How do you grip a surface that is oily and charged at once? This site on a DUF4176 domain-containing protein from Bacillus mixes tryptophan, tyrosine and phenylalanine rings with histidines and acidic loops. A binder has to cover the rings while leaving the polar groups access to partners or to water.

The target sequence: MGQNLELELLPIGSVIMFKDWEHPLMVYGRKQMDSETKRTWDYVCCYFPHGNISSEYNFFLNHEDISSVLHLGFINEAELEFQKLFKKEVEEKR

The starting design, a 93-residue helical minibinder: SELERYLEEILDEIERGDFDEATIRRRYDEFEERFASQVSERLRREVRSHFDDARAAPTERAARAAGGKIVLILGSKLDPEAQFRLVLRLREQ

Here is the predicted structure of the unmutated complex.
């Protein structure tokens, strides 16, 4: 399966750099609402390699804040179907 | 080490519910005075961002969460065994 596919959002398990921070983060959720602000974010992340030791230490962030992708998460047919659904949802919210 | 003791004291304050605005400011000033020159500029800014989050936190829980993040990222400078002990304490939160 090719790695040239156009992705709406990074796959779960992607490891990224955030802004100019030193420690990488891992994507473990996508298109999630922060209950305190009611704002929907592209990603929920935790510090790598510590992982999601508690939801209290997670980060809500958007794709534009990612400065680089260190590791692209696993992509299978199910993930590709999710990508299509994410793209459709974005187009329908116009 | 001095850094390990510093981080243990922050964790103690978090666990006791004593991580208030005055404590947050004091710990930030200590970080800048004692440790900031020993870490990369990127790490210094990352740590500062979490202190800023702690100070601006809308709740005590959010402030403690920012404190935990500070312990996580500065703990990465410790010996692996010391780092692991701090991670276990944070997980119990």
């Amino acid at each position: 399966m090719g790695q040239n596919l156009e992705l709406e959002l990074l796959p779960i398990g992607s490891v990224i750099m955030f802004k100019d921070w030193e420690h990488p983060l891992m994507v473990y959720g996508r298109k999630q609402m922060d209950s305190e602000t009611k704002r929907t974010w592209d990603y929920v992340c935790c510090y790598f390699p510590h992982g999601n030791i508690s939801s209290e230490y997670n980060f809500f962030l958007n794709h534009e804040d990612i400065s680089s992708v260190l590791h692209l998460g696993f992509i299978n047919e199910a993930e590709l179907e999710f990508q299509k659904l994410f793209k459709k949802e974005v187009e329908e919210k116009r | 080490s001095e850094l390990e003791r510093y981080l243990e004291e922050i964790l103690d304050e978090i666990e006791r519910g004593d991580f208030d605005e005055a404590t947050i400011r004091r710990r930030y000033d200590e970080f800048e005075e004692r440790f900031a020159s020993q870490v990369s500029e990127r790490l210094r800014r990352e740590v500062r961002s979490h202190f800023d989050d702690a100070r601006a936190a809308p709740t005590e829980r959010a402030a403690r969460a920012a404190g935990g993040k500070i312990v996580l990222i500065l703990g990465s400078k410790l010996d692996p065994e010391a780092q692991f002990r701090l991670v276990l304490r944070l997980r119990e939160q």

All structures and binding outcomes here come from computer prediction, not from measurement. Each step mutates the best design so far and is compared with it.

Step 1: what does R91K do in the binder's fifth helix?

Result: The swap is predicted to be harmless but no improvement, so it is not kept. Arg91 only grazes the target's Ile53, while lysine rests against it and preserves the positive charge. Elsewhere, the binder's Lys69 loses its hydrogen bond to the backbone of target Asn58, with no net cost.

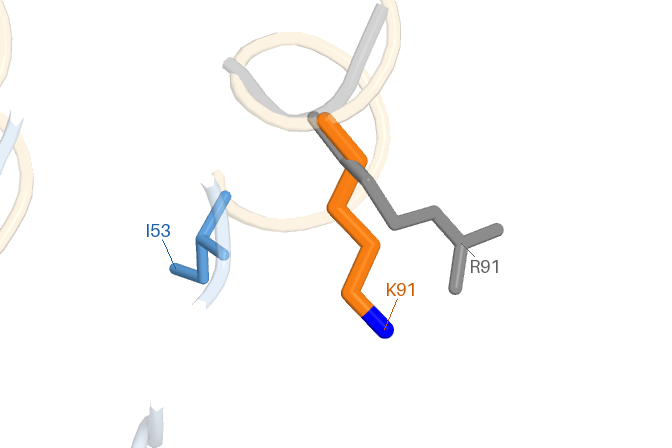
R91K beside target Ile53, with the old side chain in gray, the new one in orange and target residues in blue. Here and below, any dashes link polar atoms that lie close in one sampled model; the text goes by what most predictions agree on, which may be fewer bonds.

Step 2: how do R45A and F84H fare together?

Result: The pair is predicted to be helpful and becomes the best design so far. Arg45, in helix 3, gives up a salt bridge to the target's Asp20, which alanine hardly reaches. Position 84, in helix 5, has no lasting target contact before or after. The binder's Leu72 also trades target Tyr57 for Tyr47. These contacts do not explain the gain, and neither mutation can take sole credit, but the salt bridge appears dispensable.

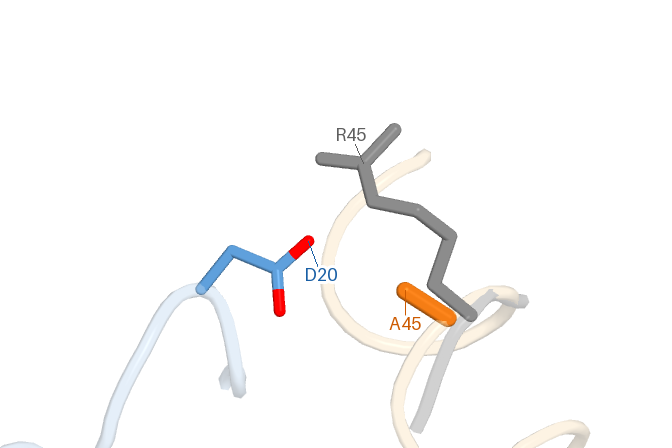
R45A near target Asp20.

Step 3: what about H50V with L72H?

Result: This combination is predicted to be very harmful and is dropped. The binder can no longer be placed reliably on the target. Its His50, in helix 3, had touched target Trp21 and hydrogen-bonded to Tyr47, a bond valine cannot make. Its Leu72, in helix 4, had nestled against the target's Tyr47, His50 and Ile53, a largely nonpolar patch that may suit histidine poorly. Either change could be responsible.

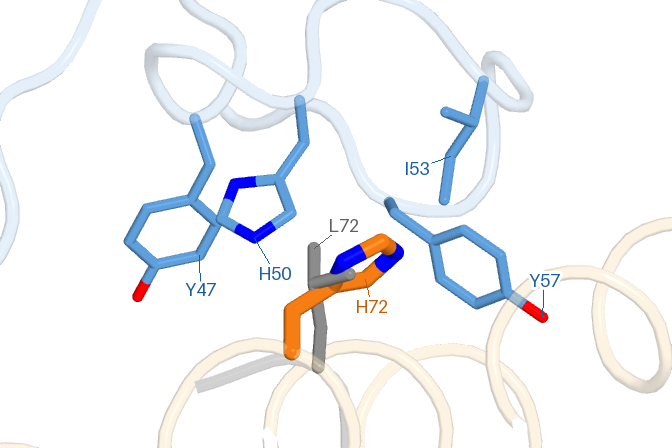
L72H laid onto the earlier design's pose, with target Tyr47, His50, Ile53 and Tyr57.

Step 4: what happens with A65I in helix 4?

Result: The prediction is strongly harmful, and alanine stays. Ala65 sits against the target's Glu56, and isoleucine reaches Tyr57 as well. Meanwhile the binder's Val87 gains contact with target Ile53, but Lys69 and Leu90 lose their hydrogen bonds to target Asn58 and Tyr57. The branched side chain may wedge the binder away from this loop.

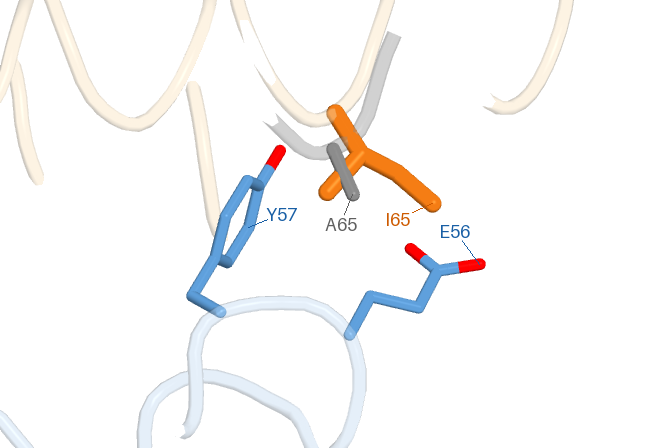
A65I with target Glu56 and Tyr57.

Step 5: what does V87F bring to helix 5?

Result: It is predicted to be harmful and is set aside. Val87 just brushes the target's Ile53, whereas phenylalanine leans on it. That looks like a reasonable hydrophobic pairing, so the contacts leave the setback unexplained.

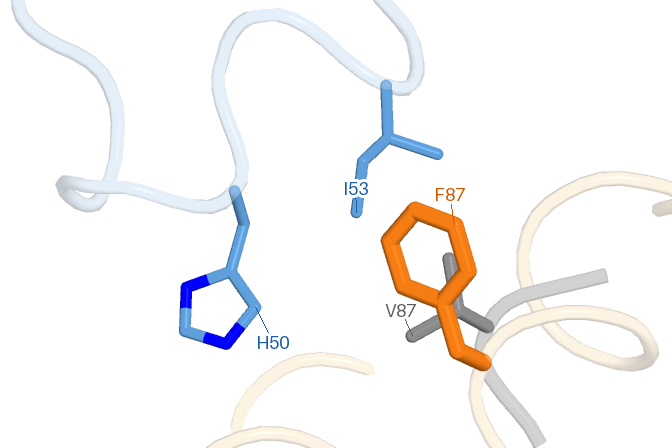
V87F with target His50 and Ile53.

Step 6: how does L43E play out in helix 3?

Result: The mutation is predicted to be harmful, so leucine remains. Leu43 lies against the target's Glu22. Glutamate keeps that contact and adds a hydrogen bond to target His23, but it also brings two negative charges close together. Their repulsion probably outweighs the new bond.

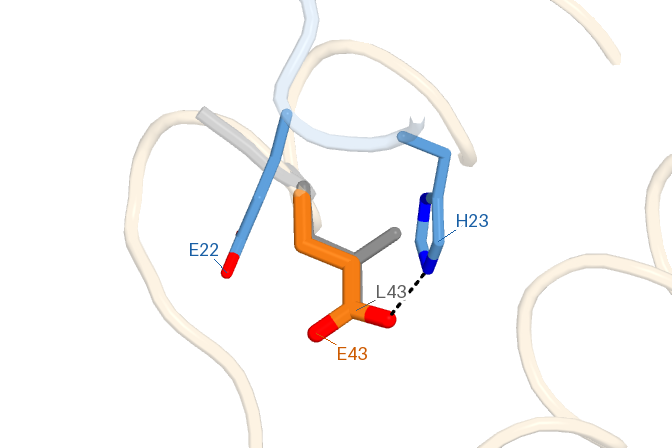
L43E with target Glu22 and His23.

Step 7: what follows from K69Y in helix 4?

Result: Tyrosine is predicted to be severely harmful and is rejected. No dependable binding arrangement emerges. Lys69 had stretched along the target's Tyr57 and Phe59 and hydrogen-bonded to the backbone of Asn58. Lysine offers a flexible hydrocarbon stem with a charged tip, a combination that a stiff ring probably cannot imitate here.

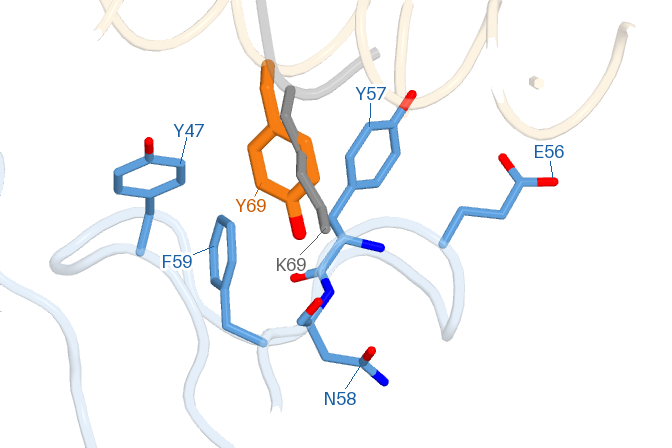
K69Y with target Tyr47, Glu56, Tyr57, Asn58 and Phe59.

Step 8: what is the effect of S49E in helix 3?

Result: It is predicted to be harmless, without a gain that would carry it forward. Ser49 touches the target's Trp21. Glutamate adds a hydrogen bond to that residue and a salt bridge to target Lys19. However, the binder's Arg42 loses its packing against Trp21, Lys69 loses its bond to Asn58, and Leu72 switches from Tyr47 to Tyr57. Gains and losses may simply cancel.

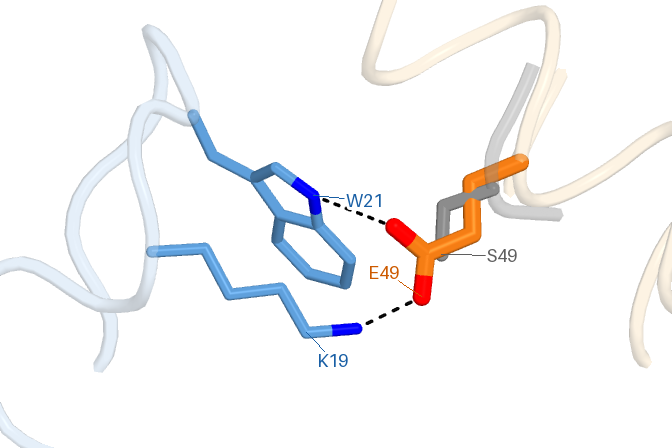
S49E with target Lys19 and Trp21.

Step 9: where do L43D and I73F lead?

Result: Together they are predicted to be very harmful and are discarded. The binder's position on the target becomes uncertain. Aspartate replaces the leucine beside target Glu22, plausibly repeating the repulsion of step 6. Phenylalanine adds bulk in helix 4, where Ile73 already met the target's His23 and Tyr47. The two effects cannot be separated.

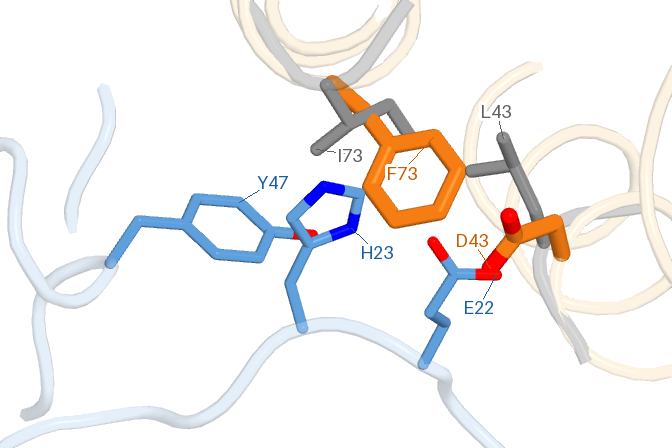
I73F and L43D laid onto the earlier design's pose, with target Glu22, His23 and Tyr47.

Step 10: and I73A alone?

Result: Alanine is predicted to be helpful, and it joins R45A and F84H in the best design so far. It scarcely reaches the target's His23 and Tyr47, both of which isoleucine touched. Its neighbours gain, though: the binder's Leu72 adds contact with target Tyr57, and Ser76 settles against His23. Removing bulk may let helix 4 seat more snugly.

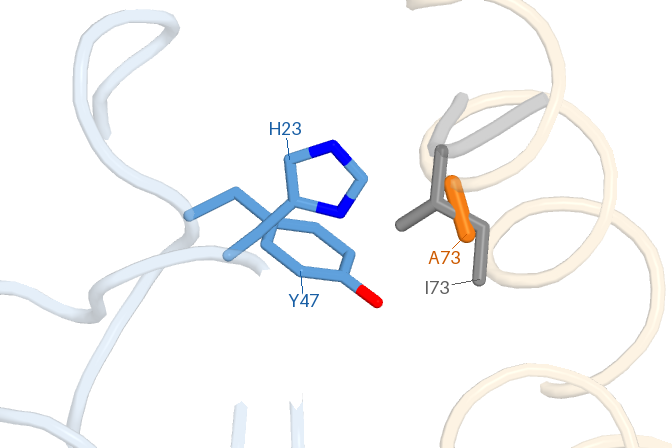
I73A with target His23 and Tyr47.

Step 11: what does S49A change?

Result: The prediction is harmless but no better, and serine stays. Both side chains touch the target's Trp21, so the serine hydroxyl seems unnecessary. Together with step 8, this suggests a tolerant position.

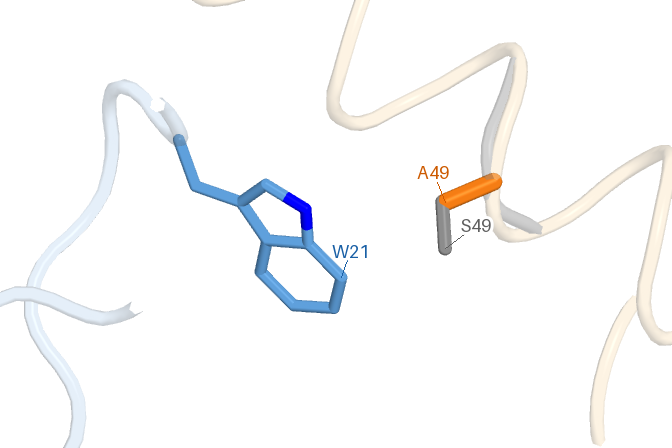
S49A beside target Trp21.

Step 12: how does K69I fare alongside V87Y?

Result: The pair is predicted to be highly harmful and is not adopted. Ile69 touches the target's Tyr47 as well as Tyr57 and Phe59, but cannot make lysine's bond to Asn58. Tyr87 presses on target Ile53, which valine only skimmed. The binder also loses Ser49's contact with Trp21, Lys77's salt bridge to Glu22 and Leu90's hydrogen bond to Tyr57. Both mutations echo earlier setbacks, so either may contribute.

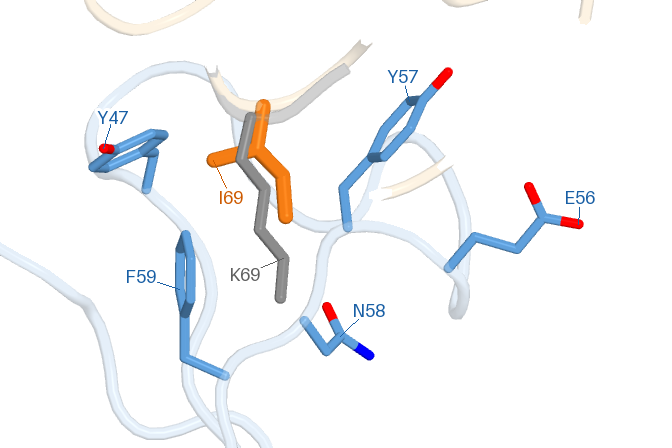
K69I with target Tyr47, Glu56, Tyr57, Asn58 and Phe59.

Step 13: what comes of R48Q and V71A?

Result: They are predicted to be harmless, with no reason to keep them. Although they lie in helices 3 and 4, which carry most of the interface, neither position touches the target consistently, before or after mutation.

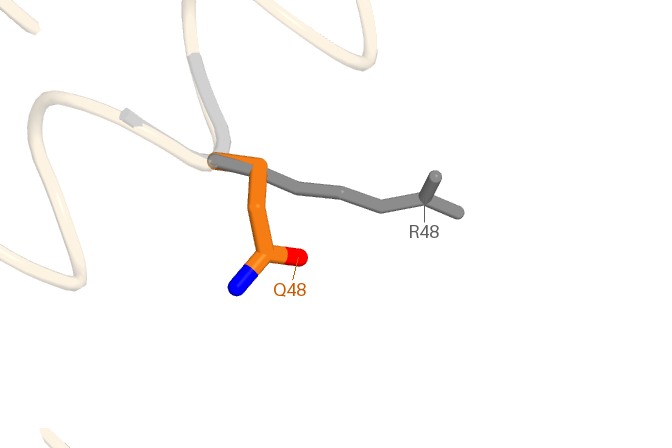
R48Q, with no target residue close enough to draw.

Step 14: what about Y6F with R34K?

Result: These too are predicted to be harmless, and the best design so far stands. The swaps, in helices 1 and 2, preserve an aromatic ring and a positive charge, and neither position engages the target in either form.

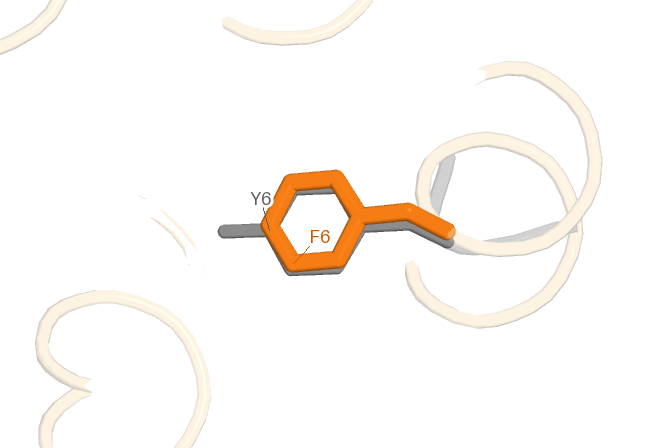
Y6F, with no target residue near enough to show.

Step 15: what do R42E and H50Y do in helix 3?

Result: A large harmful effect is predicted, and both are dropped. Arg42 had lain along the target's Asp20, Trp21 and Glu22, hydrogen-bonding to the Trp21 backbone. Glutamate keeps only the Asp20 contact and brings negative charge near Glu22. The binder's Tyr50 still touches target Phe59 but loses histidine's contact with Trp21 and its bond to Tyr47. The binder's Leu43 also leaves Glu22, and Glu46 loses its bonds to the backbone of Glu22 and His23. The polar network appears to unravel, though the blame cannot be divided.

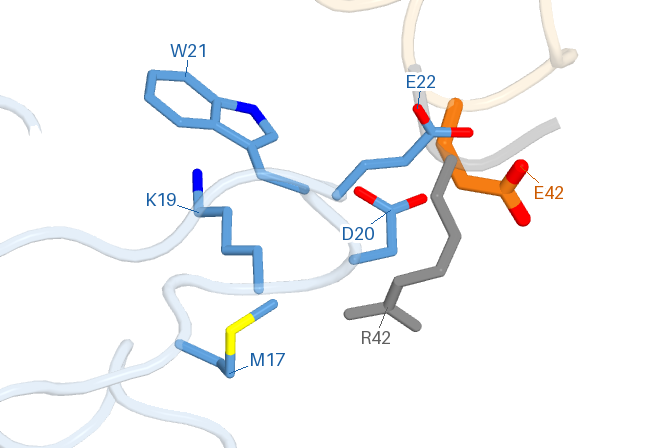
R42E with target Met17, Lys19, Asp20, Trp21 and Glu22.

Step 16: how about L72E with L90F?

Result: The combination is predicted to be very harmful, and both leucines stay. The binder finds no convincing placement. Leu72 had touched the target's Tyr47, His50, Ile53 and Tyr57, where burying a charge would probably be costly. Leu90, in helix 5, had rested on Tyr57 and hydrogen-bonded to it through its own backbone, an arrangement a larger ring might disturb. Neither mutation is tested alone.

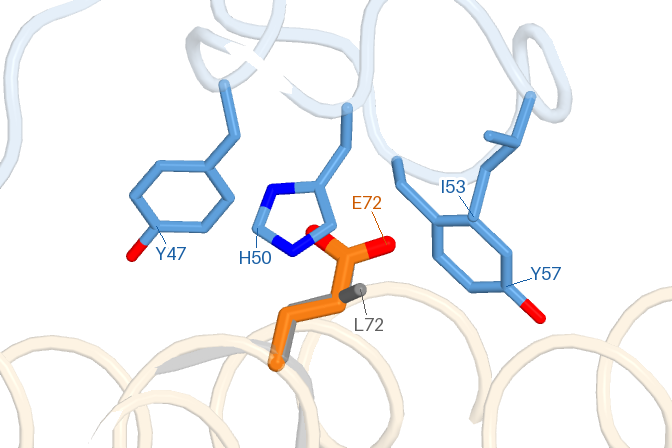
L72E laid onto the earlier design's pose, with target Tyr47, His50, Ile53 and Tyr57.

Step 17: what does S37G do in helix 2?

Result: It is predicted to be harmless, brings no benefit and is left out. Glycine can loosen a helix, but neither it nor serine makes steady contact with the target here.

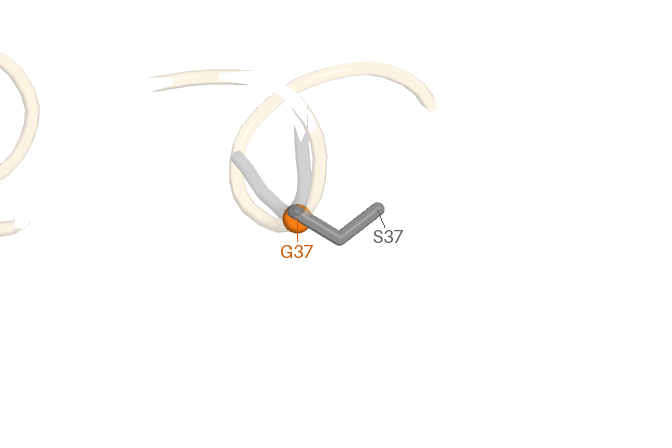
S37G, with no target residue within drawing distance.

The best design overall is the one from step 10, carrying R45A, F84H and I73A. It is predicted to bind far better than the start, with a confidently modelled interface.

The final sequence: SELERYLEEILDEIERGDFDEATIRRRYDEFEERFASQVSERLRAEVRSHFDDARAAPTERAARAAGGKIVLALGSKLDPEAQHRLVLRLREQ

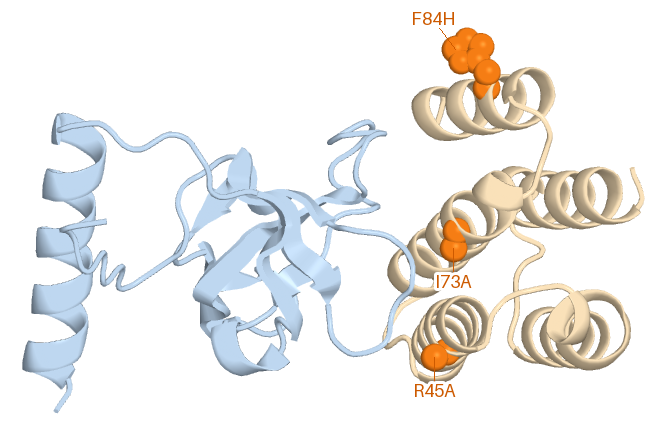
The final complex, with the target in pale blue, the binder in pale orange and side chains that differ from the start as orange spheres.

So what does this target want? On helix 3, the predictions favor a polar network: Arg42 along the target's Asp20, Trp21 and Glu22, Glu46 hydrogen-bonding to target Glu22, His23 and Tyr47, and the binder's His50 bonding to Tyr47. Ser40, Ser76 and Lys77 add bonds to the same acidic loop. On helices 4 and 5, they favor a long, flexible Lys69 across target Tyr57 and Phe59, a hydrophobic Leu72 against Tyr47 and Ile53, and Leu90 on Tyr57. Of these residues, only Lys69 is mutated alone, so the case for the others is less direct.

The predictions also favor small side chains at binder positions 65 and 73, while position 49 is forgiving. They argue against acids near the target's Glu22, at position 43 and probably 42, and against aromatic rings at 69 and 87. In these models, an extra contact is no guarantee of improvement, and a smaller side chain can be the better fit.